# A nanobody against a radical SAM-associated putative lipoprotein

The nanobody covers a short helix, the loop that follows it and the neighbouring strands on a radical SAM-associated putative lipoprotein from Alistipes sp. All structures and binding outcomes here are computed rather than measured.

Target sequence: MKNRLIWLLLSLLGMAAGCSSNDKLIPVEYGCPHADYEIKGRVTDPDGNPIRAIEITTDELPVAYSSATGDYRLKGTAFPGDMRIRFTDTDGPDNGGSFAERTVVVTFTGEDCIEPGDGRWYDGAFFKEVDVQLDPETEP

Starting nanobody: QVQLVESGGALVQPGGSLRLSCAASGFTVSKYVMRWYRQAPGKEREWVAGMSPSDSRTSYEDSVKGRFTISRDDARNTVYLQMNSLKPEDTAVYYCNVYIGSDYWGQGTQVTVSS

At the start, binder Tyr32 and Tyr99 rest on the target helix around Glu111, while binder Arg35 and Trp47 hydrogen-bond to the helix and loop backbone. The binder's CDR2 loop faces the strands at target Glu38, Lys40, Phe127 and Glu129. Each candidate mutates the best binder so far, the incumbent, and is compared with it.

## S52T, S54T, D55E

S52T, S54T and D55E leave predicted binding about level, so the starting design stays. In CDR2, Thr52 keeps target Phe127 and adds Ile114, and Thr54 retains the hydrogen bond to target Glu129. Binder Glu55 loses the salt bridge to target Lys40, which may offset the added packing.

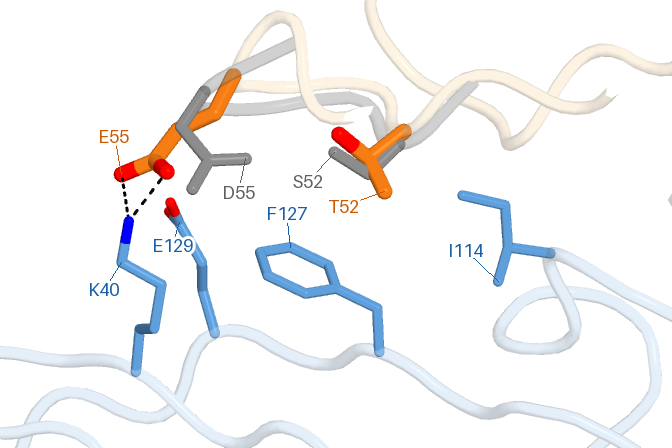
S52T and D55E, with old side chains gray and new ones orange, near target Lys40, Ile114 and Phe127 in blue. Only one of the repeated predictions is pictured each time, with dashes for its possible hydrogen bonds; the text counts only contacts that most of the models share.

## Y32H, R35Q, P53A

Together, Y32H, R35Q and P53A are expected to hurt badly. The original residues contact target Glu111, the Gly110 and Cys113 backbone, and Phe127, respectively. The candidate cannot be placed reliably; one possibility is that glutamine is too short to replace arginine's hydrogen bonds.

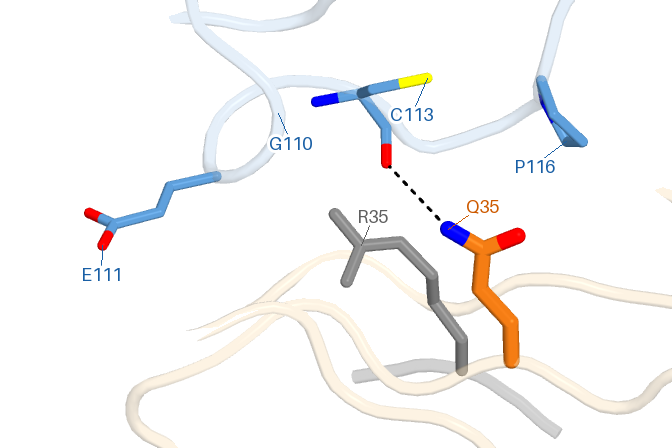
R35Q beside target Gly110, Glu111 and Cys113.

## V33A, R57M

V33A with R57M comes out ahead in the prediction and becomes the incumbent. In CDR1, Ala33 only grazes target Asp112 and Ile114, where valine packed. Binder Met57 trades a salt bridge with target Glu38 for packing against Glu38, Ile114 and Phe127, removing a positive charge near target Lys75. Binder Arg35 gains contact with target Ile114, perhaps using room left by valine, while binder Ser54 loses its hydrogen bond. Neither mutation can be credited alone.

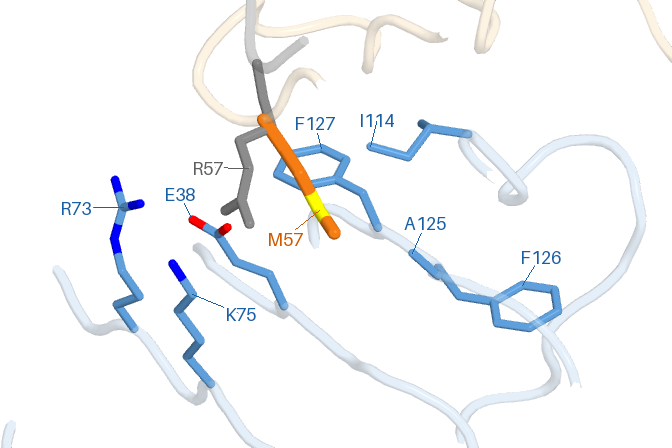
R57M among target Glu38, Lys75, Ile114 and Phe127.

## M51Y, T58L, Y99H

M51Y, T58L and Y99H bring a large predicted loss. Binder Met51 and Thr58 only brush target Ile114, whereas Tyr99 in CDR3 lies against target Gly110 and Glu111. Histidine may cover the helix less well, but there is no dependable complex to confirm this.

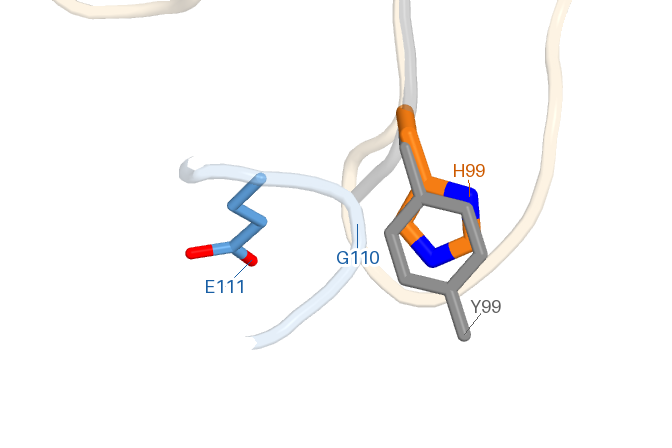
Y99H beside target Gly110 and Glu111.

## Y32E, S56N, T58R

The candidate with Y32E, S56N and T58R is predicted to bind far worse, and its placement is uncertain. Binder Ser56 and Thr58 had only marginal contacts. Y32E replaces a ring resting on target Glu111 with a negative charge, which could repel it.

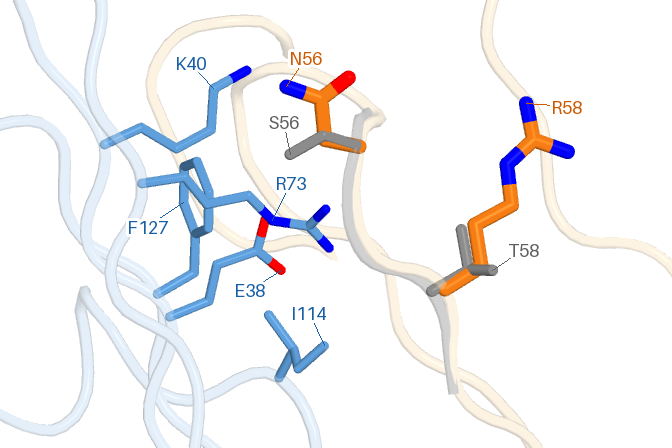
S56N and T58R near target Glu38, Lys40 and Ile114.

## S56D, M57R, S59L

S56D, M57R and S59L give a predicted gain and are carried forward with V33A. Binder Leu59 exchanges serine's hydrogen bond to target Glu115 for nonpolar contact with Ile114. Restored binder Arg57 pairs with target Glu38 again, though near the like charge of target Arg73. Binder Asp56 has no steady partner, and framework Tyr37 now meets target Pro116. Better cover of the loop may contribute.

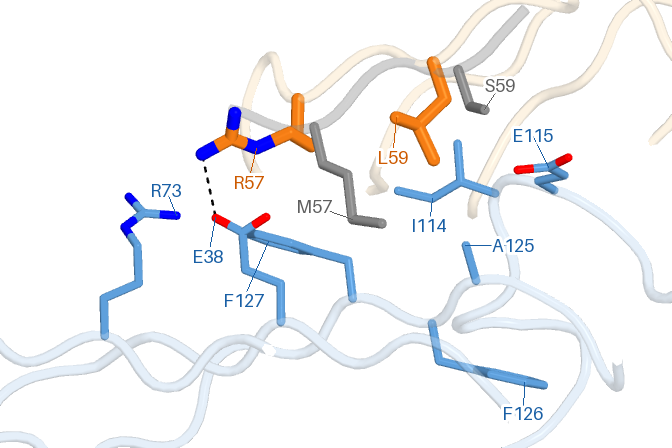
M57R and S59L with target Glu38, Arg73, Ile114 and Glu115.

## A33W, S54T

A33W and S54T fall far behind in the prediction. In the incumbent, binder Ala33 forms a backbone hydrogen bond with target Glu111, and binder Ser54 again bonds to target Glu129. No reliable complex emerges. Since S54T appeared earlier in a level candidate, crowding by tryptophan is the likelier cause.

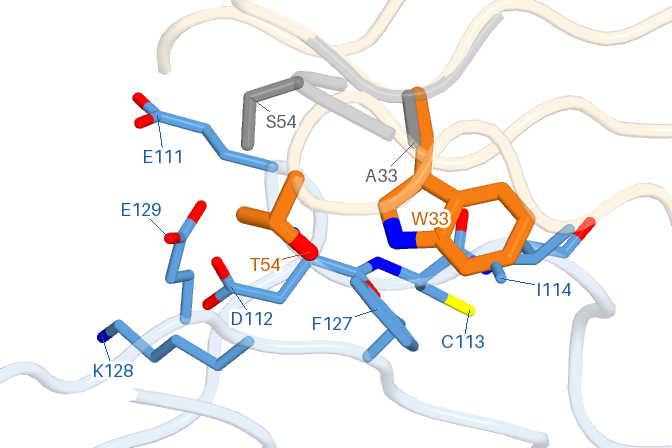
A33W and S54T laid onto the incumbent's pose, near target Glu111, Ile114 and Glu129.

## S54N, G101F, S102E

The combination of S54N, G101F and S102E is expected to hurt greatly. Binder Asn54 loses the hydrogen bond to target Glu129, although binder Ala33 gains contact with target Cys113. In CDR3, position 101 still only skims target Glu111, and 102 still has no steady contact. These small shifts do not explain so large a loss.

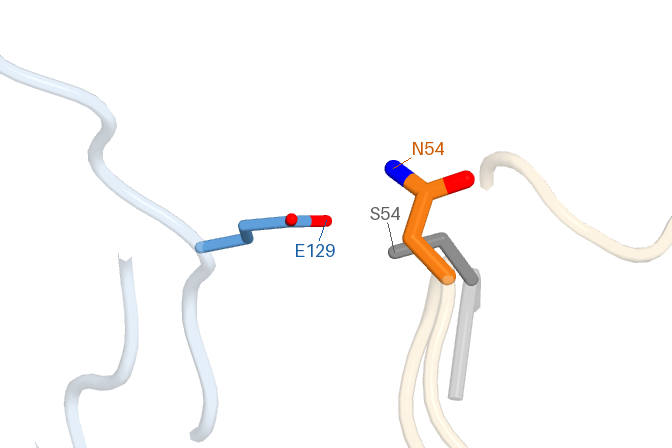
S54N beside target Glu129.

## M51V, S52L, P53T

With M51V, S52L and P53T, the nanobody is predicted to bind much worse. Binder Ser52 sits against target Phe127, while its two neighbours hardly reach the target. Leucine may be too bulky, or losing proline may reshape CDR2; the new arrangement is too uncertain to tell.

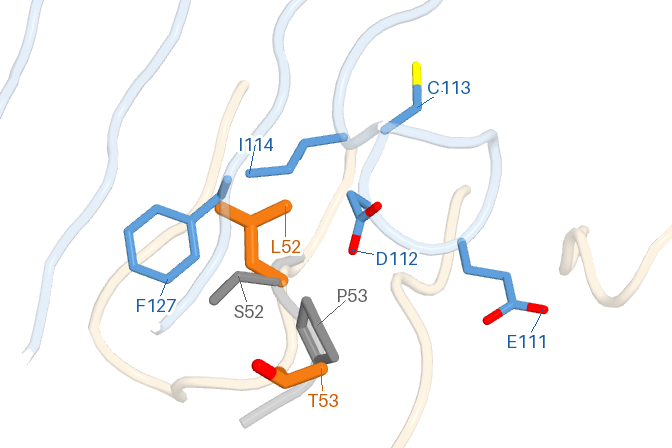
P53T and S52L laid onto the incumbent's pose, near target Glu111 and Phe127.

## Y32L, G50A, I100F

A steep predicted loss follows Y32L, G50A and I100F, with no trustworthy placement. Y32L removes the ring lying on target Glu111. Binder Gly50 and Ile100 lightly touch target Ile114 and Glu111, respectively, and may lack room to grow.

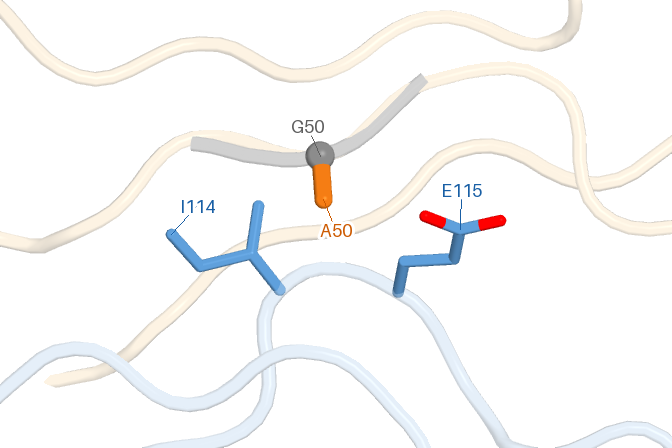
G50A laid onto the incumbent's pose, beside target Ile114 and Glu115.

## S52L, L59Y, Y99K

S52L, L59Y and Y99K come out far behind in the prediction. The replaced residues lie against target Phe127, Ile114 and the helix, respectively. The new contacts cannot be read with confidence, but disturbing all three patches at once is a plausible cause.

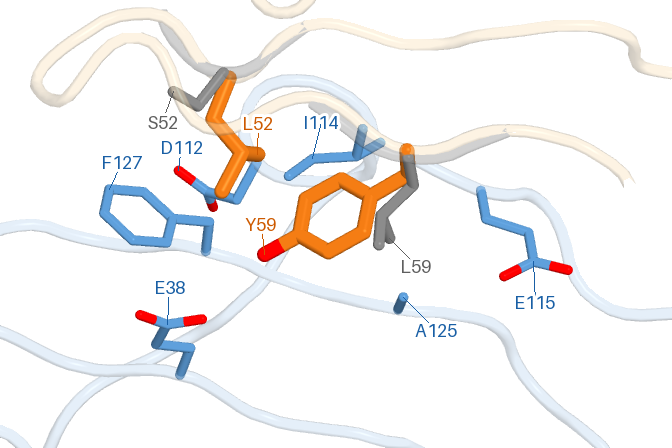
L59Y and S52L laid onto the incumbent's pose, near target Ile114, Glu115 and Phe127.

## S52T, P53R, Y99T

S52T, P53R and Y99T are expected to hurt severely, and yield no dependable complex. S52T, next to target Phe127, seemed tolerated earlier. Suspicion therefore falls on replacing the rigid proline or removing the tyrosine that covers target Gly110 and Glu111.

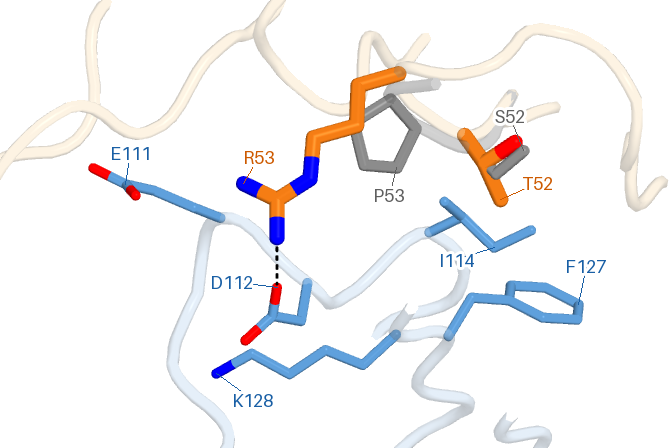
S52T and P53R near target Glu111, Asp112 and Phe127.

## S54N, D55G, G101F

The candidate carrying S54N, D55G and G101F is predicted to bind better and takes over as incumbent. Binder Asn54 leans on target Phe127 in place of serine's bond to Glu129. Binder Gly55 gives up aspartate's contacts with target Lys40 and Phe127, and binder Asp56 now makes the salt bridge to that lysine. Binder Ala33 settles against target Asp112 and Cys113, while binder Phe101 remains peripheral.

S54N and G101F fared far worse alongside S102E, so the difference lies in adding D55G, omitting S102E, or both. Glycine may let CDR2 turn more comfortably.

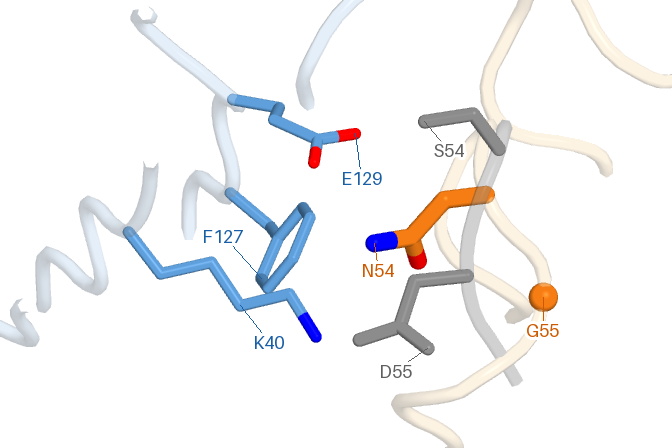
S54N and D55G with target Lys40, Phe127 and Glu129.

## P53V, Y99I

P53V and Y99I produce a large predicted loss. Binder Val53 and Asp56 gain packing against target Phe127, but binder Ile99 keeps only target Gly110, losing Glu111. Binder Ala33 loses its packing with target Asp112 and Cys113, and binder Arg35 its bond to target Gly110. A looser hold on the helix appears to outweigh the additions.

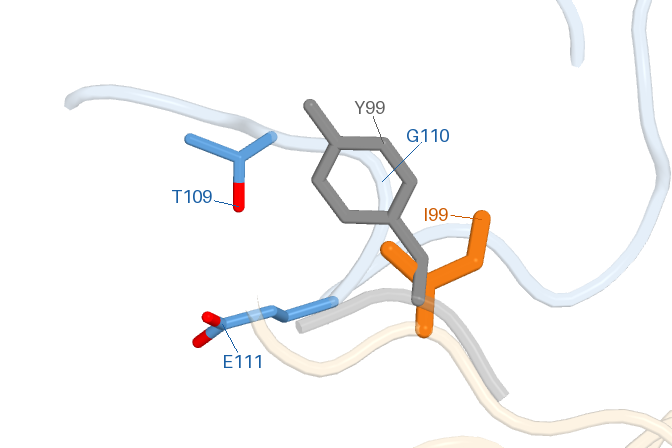
Y99I beside target Thr109, Gly110 and Glu111.

## S52N, R57I, I100P

S52N, R57I and I100P leave the candidate far behind in the prediction, without a reliable placement. Isoleucine cannot reproduce binder Arg57's salt bridge to target Glu38. Asparagine may also fit poorly against target Phe127, and proline could distort CDR3.

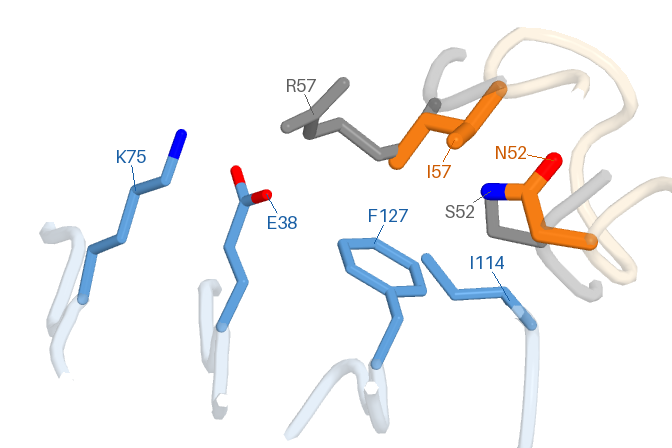
R57I and S52N near target Glu38, Lys75 and Phe127.

## V33A, S54N, D55G, S56D, S59L and G101F together

The best design carries these six mutations and is predicted to bind far better than the start, with moderate confidence in its modelled interface.

Final nanobody: QVQLVESGGALVQPGGSLRLSCAASGFTVSKYAMRWYRQAPGKEREWVAGMSPNGDRTLYEDSVKGRFTISRDDARNTVYLQMNSLKPEDTAVYYCNVYIFSDYWGQGTQVTVSS

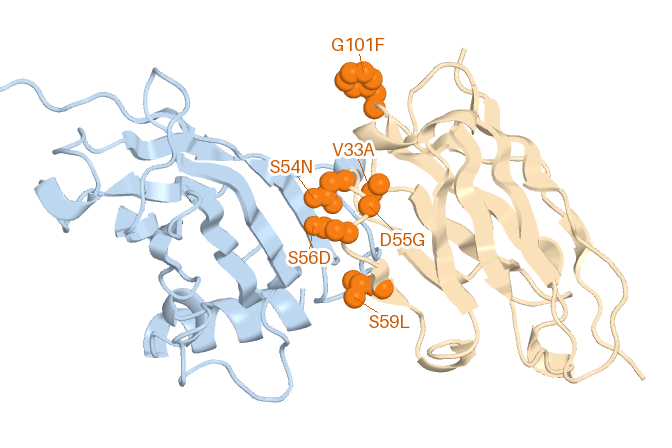
The whole final complex, with the target pale blue, the binder pale orange and side chains that differ from the start as orange spheres.

## What the predictions favor

At the target helix, the predictions favor binder Tyr32 and Tyr99 against target Glu111, with binder Arg35 reaching the backbone of target Gly110 and Cys113. A small residue at binder position 33 appears to suit the close backbone approach.

The target loop favors nonpolar cover: binder Leu59 and Trp47 on target Ile114, and binder Tyr37 and Trp47 on target Pro116. On the strands, compact binder Ser52 and Asn54 meet target Phe127, followed by a glycine at binder position 55. Binder Asp56 and Arg57 complement target Lys40 and Glu38, although methionine at 57 also features in an improved design.

The predictions argue against replacing binder Tyr32, Arg35 or Tyr99, and against bulk at binder positions 33 and 52. Each such change comes with other mutations, so these cautions are inferences from combinations.